# Substitutions in a nanobody against the chaperone NapD

The target is the chaperone NapD: MNMYSLVVRALPDKMALVRQQLLTVPGLELHQEHEGRLIVTVEDVPGYRTSEALTAIQSFDGIISTTLAYEYCDDEQ

The starting nanobody, numbered sequentially along its chain, is: QVQLVESGGGLVQAEGSLRLSCLVSGDYVGGPLMGWYRQAPGKQREFVARIRSSGRIKYADSVRGRFTISKDNSKKTLYLQMGSLQPEDTAVYYCRLVFLGDYWGQGTQVTVSS

In silico complex, binder last:
């Protein structure tokens, strides 16, 4: 089972759009917003892998960059 | 910055109970993954229990049925309720938080006498 912590940088005038798009992603949780950055985690959920989540995020409008801040992987799943 | 401070350890008789607390301080709390680990003298640190932001919980086989992990986001605190304690549960217990990094507390000693 994998969990990824991401820092998503958004265009200043697109923050609301980026937030809205991110919240559609299964397994995504928004933790913080600050100065053009959105800090989220994605984790596996039944029927939707973290790889699918990362792919969907890459397609969103208004994102400047997505940076992997941390990856957690346990040997159990 | 995030700091983790464990408390509630101590000396307890076999079959006794203890509740450990882990206070999270800093800019954010209730991270996406929190857990408890323990290290007995001369052994590697081992997994005890974890809880995800979704509420999904996992226990090590050695503690399943005896230990209960929980958290209270309003108090910024992770708990480990330990019951039916045995001498082999003697260890330093560490709180862990995984978010933008990997954070560990300093540990709290649990000693179970026979």

All structures and effects on binding described here are computed predictions, not measurements.

## Y28N, S53G and D102E

What happens if each binder loop takes one substitution: Y28N in CDR1, S53G in CDR2 and D102E in CDR3? The predicted effect is negative, so the starting design remains the baseline.

In that design, binder Y28 grazes target Q32, S53 hydrogen-bonds to target E29, and D102 hydrogen-bonds to target Y70. Glycine removes a hydroxyl and glutamate moves a carboxylate outward, but the variant cannot be placed reliably on NapD, leaving the cause unclear.

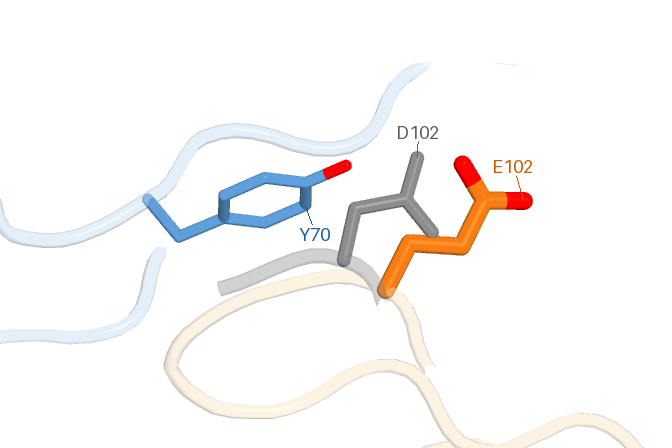
D102E is shown beside target Y70, with the old side chain gray, the new one orange and the target blue. These views use one predicted model apiece and draw its polar contacts as dashes; the discussion ignores those that don't recur across predictions.

## P32F, R50I and R52I

How does a more hydrophobic binder fare, with P32F in CDR1 and R50I and R52I in CDR2? This variant has a negative predicted effect and is set aside.

Binder R50 and R52 form salt bridges with target D74 and E43, respectively, which isoleucine cannot do. The binder's compact P32 nestles against target M3, H31 and T41, where phenylalanine may fit poorly. With no dependable new structure, both explanations are inferences.

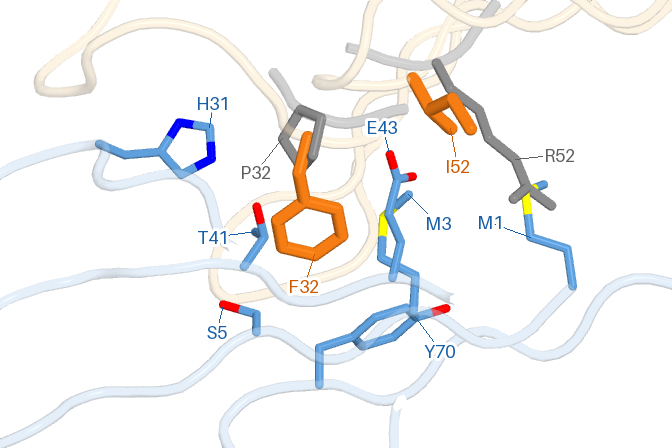
P32F and R52I appear with target M3, H31, T41 and E43.

## S54A, K58H and F99R

What follows from S54A and K58H in CDR2, together with F99R in CDR3? The predicted effect is strongly negative, and the baseline stays.

Binder S54 and K58 only brush target E43 and Q77. F99 is more deeply engaged, lying against target H31, I39 and T41, with a backbone hydrogen bond to target S5. The variant's position is uncertain, but putting a charge on this partly nonpolar patch is a plausible cost.

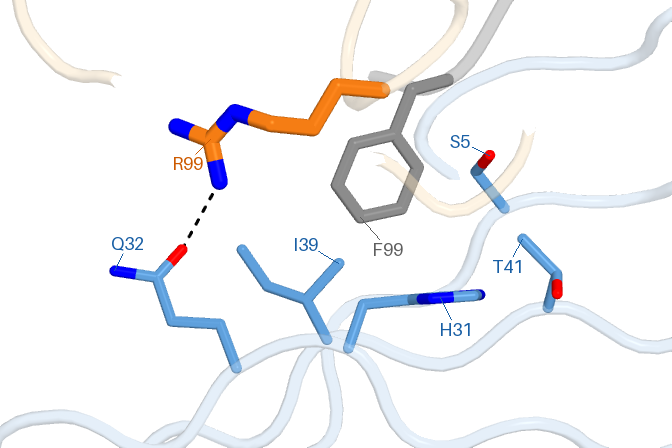
F99R is drawn among target S5, H31, I39 and T41.

## P32L, L100H and D102N

Suppose P32L in CDR1 accompanies L100H and D102N in CDR3: what then? The result is a large negative predicted effect, and none is kept.

Binder L100 makes a hydrophobic contact with target I39 that the more polar histidine may not reproduce. Leucine at 32 gives up proline's backbone constraint, while N102 removes a charge beside target Y70. No trustworthy complex emerges to distinguish these possibilities.

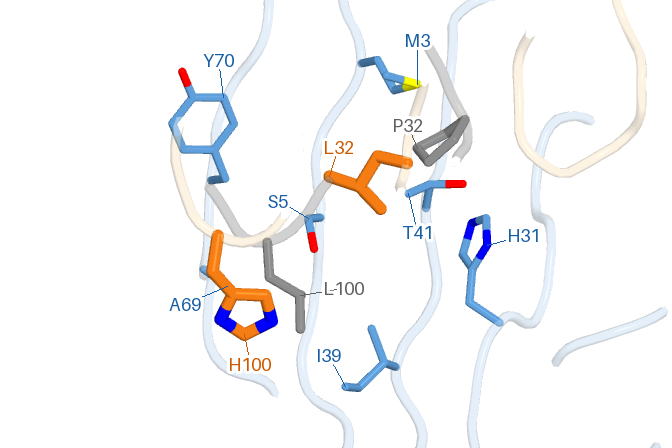
P32L and L100H are shown with target M3, H31, I39 and T41.

## P32A, L33M and V98I

What if nonpolar residues stay nonpolar, with P32A and L33M in CDR1 and V98I in CDR3? The predicted effect is negative, leaving the baseline unchanged.

All three original binder residues meet target M3; L33 and V98 also meet target Y72, and V98 reaches target Y70. The new arrangement is unresolved, but the result suggests that shape or loop rigidity matters here alongside hydrophobicity.

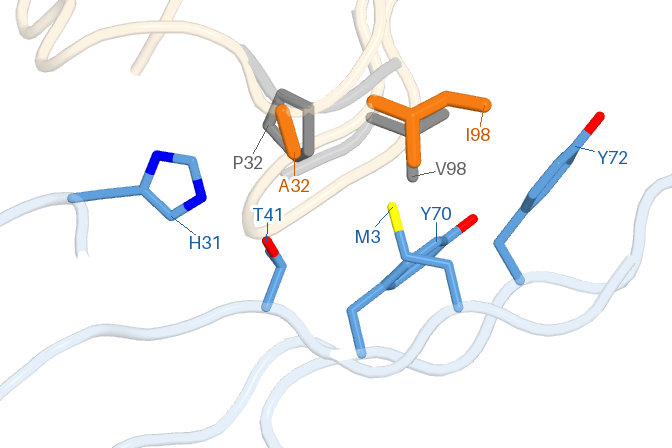
V98I and P32A appear beside target M3, H31, T41, Y70 and Y72.

## Y28F, G30S, P32A and S53G

How do Y28F, G30S and P32A in CDR1 combine with S53G in CDR2? Their predicted effect is strongly negative, and they are dropped.

Binder positions 28 and 30 have little or no target contact in the baseline. P32A trims a ring that rests against the target's strands, and S53G removes the hydroxyl bonded to target E29. Both could loosen their loops, though there is no reliable structure to confirm it.

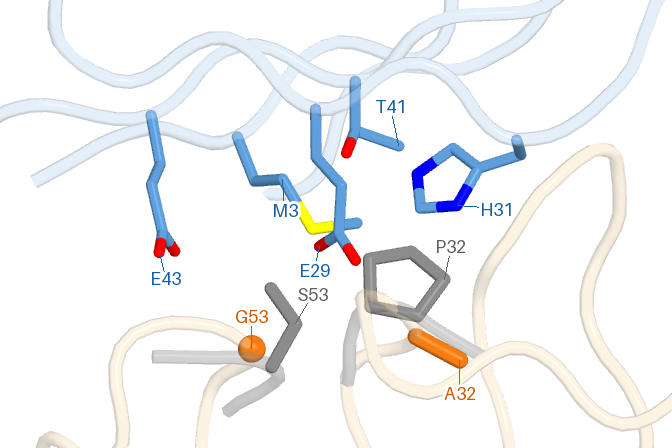
P32A and S53G are drawn with target M3, E29, H31 and T41.

## R50N, K58L and R96L

What comes of neutralizing basic residues through R50N and K58L in CDR2 and R96L in CDR3? A negative effect is predicted, so the baseline holds.

Binder R50 pairs with target D74, K58 skims target Q77, and R96 leans on target Y72. This end of NapD is acidic, so removing positive charge may reduce the predicted attraction. Where the variant would sit remains uncertain.

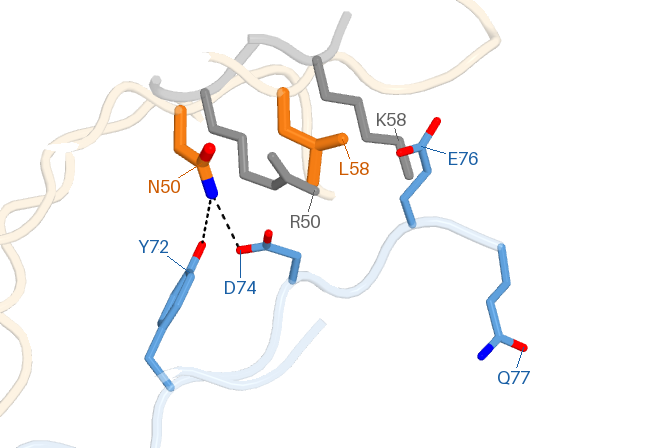
R50N and K58L are shown near target Y72, D74, E76 and Q77.

## P32Y, R50F, R52W and R96M

How does NapD receive aromatic rings from P32Y in CDR1 and R50F and R52W in CDR2, plus R96M in CDR3? The predicted effect is negative by a wide margin, and the variant is discarded.

The rings cannot replace the binder's salt bridges to target D74 and E43, and tyrosine needs more room than P32. Lost charge pairing and crowding are reasonable guesses, since the variant finds no convincing placement.

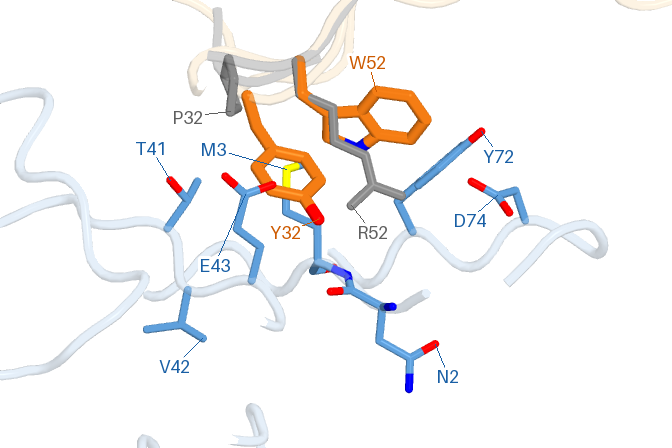
R52W and P32Y are laid onto the earlier design's pose, near target M3, T41, E43 and Y72.

## Y28N, G30S and D102N

Where do Y28N and G30S in CDR1 lead when joined by D102N in CDR3? The predicted effect is positive, and all three enter the baseline.

Neither binder N28 nor S30 holds a steady target contact. N102 still rests against target Y70 but lacks aspartate's hydrogen bond, and binder R96 now bonds to that tyrosine. Neutralizing position 102 may free the arginine for this role, although the gain cannot be assigned to one substitution.

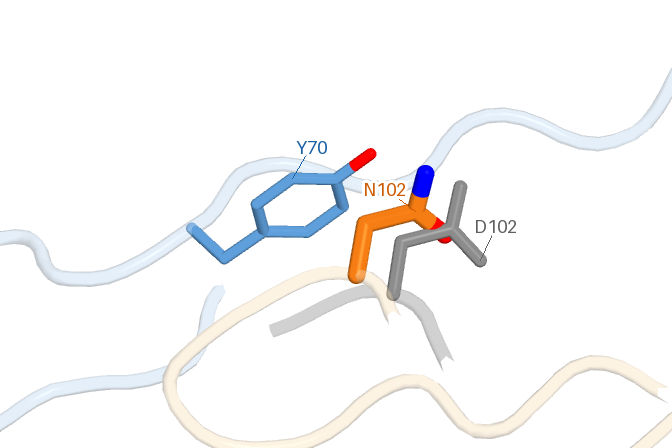
D102N is shown next to target Y70.

## S53F, R56K, V98T and F99Y

What do S53F and R56K in CDR2 do alongside V98T and F99Y in CDR3? They have a strongly negative predicted effect and go no further.

In the baseline, binder S53 bonds to target E29 and R56 pairs with target E43. V98 contacts target M3, Y70 and Y72, while F99 contacts target H31 and I39. Threonine and tyrosine bring hydroxyls that may be costly to bury there. Without a credible new complex, the CDR2 changes remain suspects too.

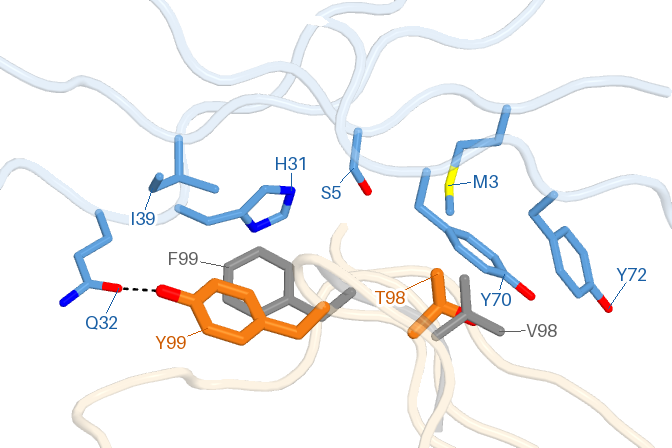
F99Y and V98T appear among target M3, H31, I39, Y70 and Y72.

## R50A, R52F, S53H and N102S

What about rewriting CDR2 with R50A, R52F and S53H, and adding N102S in CDR3? The predicted effect is large and negative; the baseline is retained.

Binder R50 forms a salt bridge with target D74, and R52 with target E29 and E43. Alanine and phenylalanine offer those acids no polar side chain, which may explain the loss. The binder's contacts from S53 to target E29 and N102 to target Y70 could also suffer, but the new geometry is undetermined.

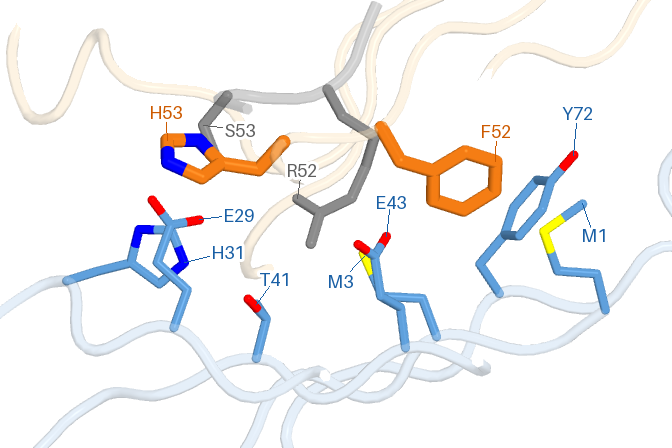
R52F and S53H are drawn with target M1, M3, E29 and E43.

## N28Y, P32A, V98I and N102D

How do the reversions N28Y and N102D fare with P32A in CDR1 and V98I in CDR3? A strongly negative effect is predicted, and nothing carries forward.

Binder P32 sits against target H31 and T41, V98 against target M3, Y70 and Y72, and N102 against target Y70. The variant both loses the proline and undoes part of the earlier successful combination. Either might matter, and no secure placement settles it.

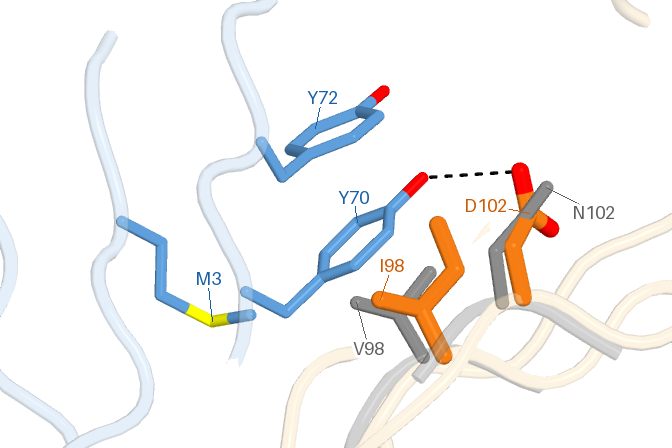
V98I and N102D are shown beside target M3, Y70 and Y72.

## G31T, R52N, S53G and V98I

What results from G31T in CDR1, R52N and S53G in CDR2, and V98I in CDR3? Together they have a positive predicted effect and become the baseline.

Binder N52 hydrogen-bonds to target E43, replacing arginine's salt bridges to target E29 and E43. G53 loses serine's bond to target E29, and binder R56 loses its salt bridge. I98 keeps valine's partners, target M3, Y70 and Y72, with a little more nonpolar bulk.

T31 makes no lasting contact, but binder S30 gains a hydrogen bond to target H31, and L33 reaches target M1. A better overall fit may outweigh the lost charge pairs. S53G and V98I also occur in losing variants, so a group's failure need not condemn each member.

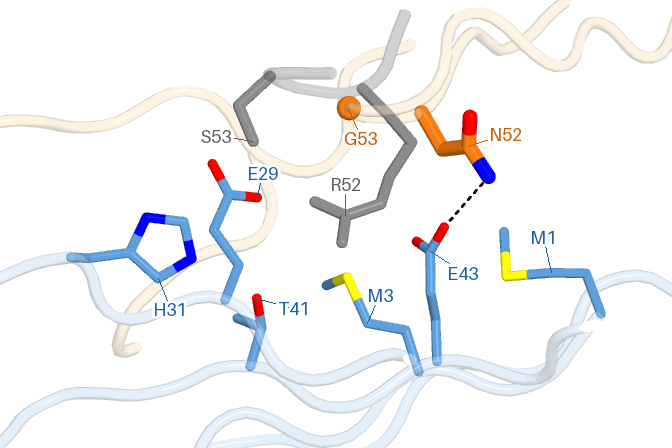
R52N and S53G appear with target M1, M3, E29 and E43.

## P32L, L33W and R96Q

What happens when CDR1 grows through P32L and L33W while CDR3 takes R96Q? The predicted effect is strongly negative, so the baseline stands.

Binder L32 keeps target H31 but loses proline's contacts with target M3 and T41. Q96 only grazes target Y72, lacking arginine's bond to target Y70. W33 retains target M3 and Y72 and bonds to target E43. Binder Y37 and S54 gain hydrogen bonds while R56 loses one. The additions apparently fail to compensate for the losses.

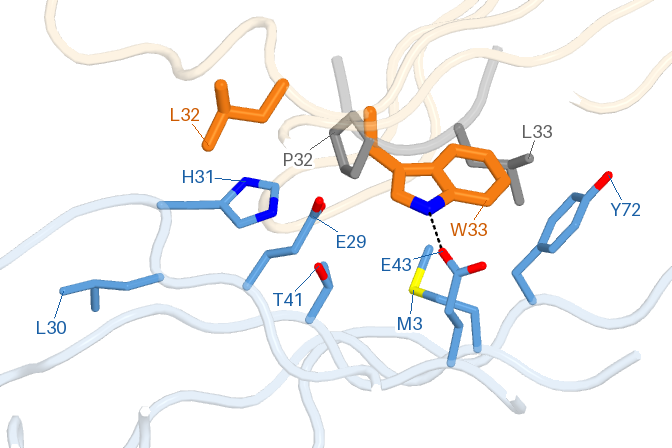
L33W and P32L are drawn among target M3, H31, T41, E43 and Y72.

## L33F, R50G and R56Y

How does L33F in CDR1 work with R50G and R56Y in CDR2? This combination gives a large negative predicted effect and is not kept.

Binder L33 lies against target M1, M3 and Y72, R50 pairs with target D74, and R56 bonds to the backbone of target D44. Glycine cannot supply that salt bridge, and losing both arginines may be costly near an acidic surface. The variant's pose is too uncertain to judge phenylalanine's fit.

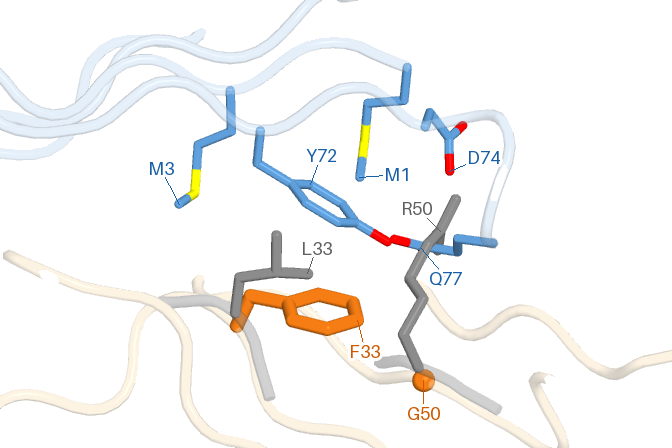
L33F and R50G are shown with target M1, M3, Y72 and D74.

## S30G, R50Y and L100R

What if arginine changes loops, through R50Y in CDR2 and L100R in CDR3, with S30G in CDR1? The predicted effect is sharply negative, and the baseline remains.

Each substitution removes a matched side chain: binder S30 hydrogen-bonds to target H31, R50 complements target D74, and L100 meets the nonpolar target I39. Charge at 100 probably cannot stand in for charge at 50, although no dependable complex is available.

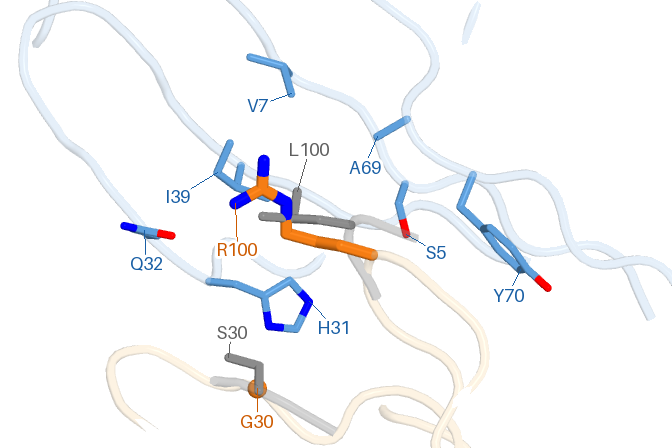
L100R and S30G appear near target H31, Q32 and I39.

## N28Y, P32A and N102D

On this baseline, what do N28Y and P32A in CDR1 and N102D in CDR3 bring? Their predicted effect is strongly negative, and they are left behind.

Binder N28 lightly touches target Q32, P32 fits against target M3, H31 and T41, and N102 meets target Y70. The new contacts cannot be established. These substitutions now lose in two backgrounds, but because they travel together, their separate costs remain unknown.

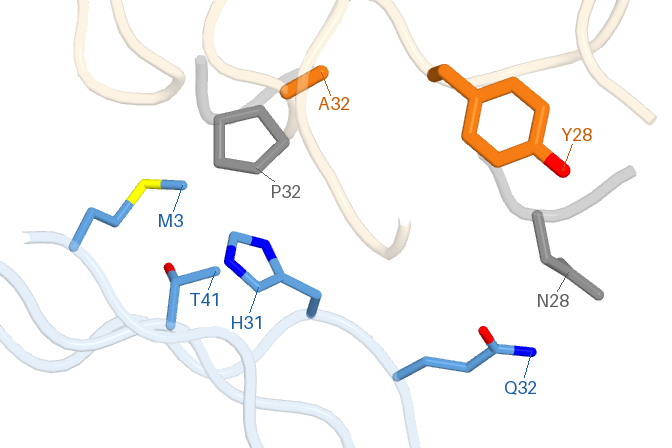
P32A and N28Y are drawn beside target M3, H31, Q32 and T41.

## L33W, Y59W and N102E

How do L33W in CDR1, Y59W in CDR2 and N102E in CDR3 play out? A positive effect is predicted, making this variant the baseline.

Binder W33 gives up target M1, keeps target M3 and Y72, and adds a hydrogen bond to target D74. Tryptophan's broad ring and NH group seem suited to this boundary between nonpolar and acidic residues, though its earlier loss alongside P32L and R96Q shows that context matters. The binder's framework also joins in, with Y37 bonding to target E76 and F47 resting against it.

W59 and E102 only skim target Q77 and Y70, respectively. Binder R96 loses its bond to target Y70, and R50 leaves target M1. The credit belongs to the combination.

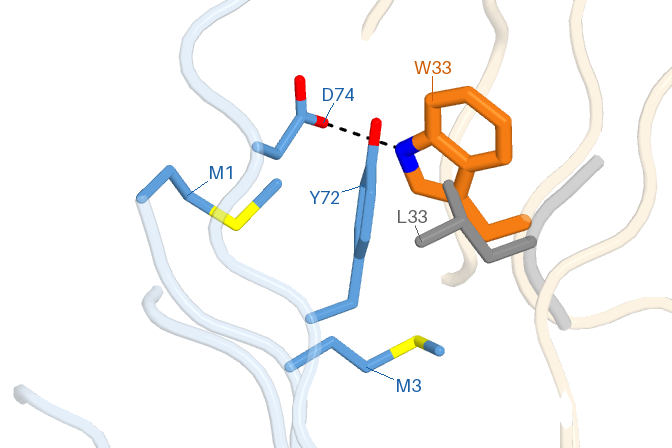
L33W is shown with target M1, M3, Y72 and D74.

## N28Y, S30Y, N52D and I98F

What follows from N28Y and S30Y in CDR1, N52D in CDR2 and I98F in CDR3? The predicted effect is strongly negative, and none is adopted.

Binder Y28 and Y30 maintain contact with target Q32 and H31. However, D52 places a negative charge beside target E43, where asparagine is neutral, and F98 keeps target Y72 while losing target M3 and Y70. Binder W33 switches its hydrogen bond from target D74 to E43, and R96 loses target Y72. Repulsion and disrupted packing probably both contribute.

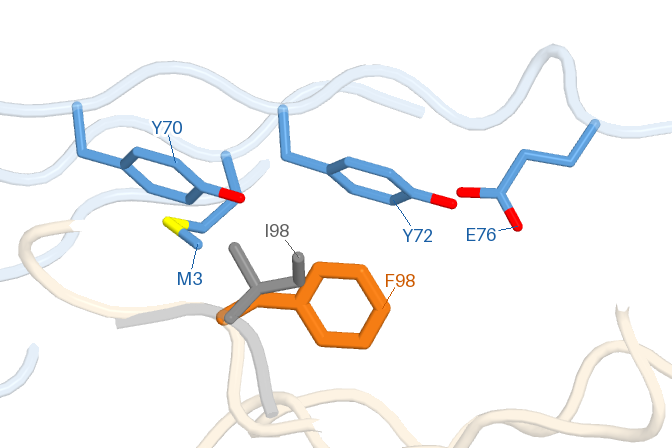
I98F appears among target M3, Y70, Y72 and E76.

## The resulting design

The best design overall is the variant that adds L33W, Y59W and N102E. Relative to the start, it carries Y28N, G30S, G31T, L33W, R52N, S53G, Y59W, V98I and D102E. Their combined predicted effect is strongly positive, with moderate confidence in the modelled interface.

Its sequence is: QVQLVESGGGLVQAEGSLRLSCLVSGDNVSTPWMGWYRQAPGKQREFVARINGSGRIKWADSVRGRFTISKDNSKKTLYLQMGSLQPEDTAVYYCRLIFLGEYWGQGTQVTVSS

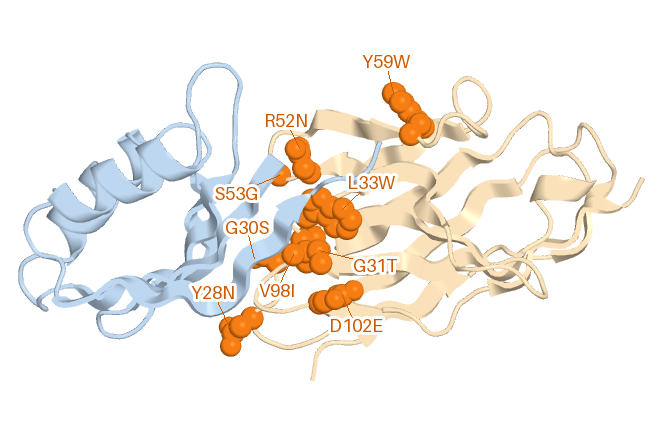
The whole complex shows NapD in pale blue and the binder in pale orange, with side chains that differ from the start as orange spheres.

## What NapD wants from a binder

The predictions favor a closely fitted nonpolar center on the target's strands. Binder P32 meets target M3, H31 and T41; W33 and I98 share target M3 and Y72; and F99 and L100 cover target I39, with F99 also making a backbone hydrogen bond to target S5.

Around that center, they favor well-placed polar partners: binder R50 and W33 for target D74, neutral N52 and the backbone at 53 and 54 for target E43, S30 for target H31, and R96 for target Y72. Binder Y37, F47 and K58 extend the interface to target E76 and Q77.

The predictions disfavor every variant that replaces binder P32, R50, R96, F99 or L100. They also disfavor those with an acidic or bulky hydrophobic residue at 52, or threonine or phenylalanine at 98. Since all these substitutions come in groups, the pattern is a guide to what to preserve and avoid, without proving any single residue's contribution.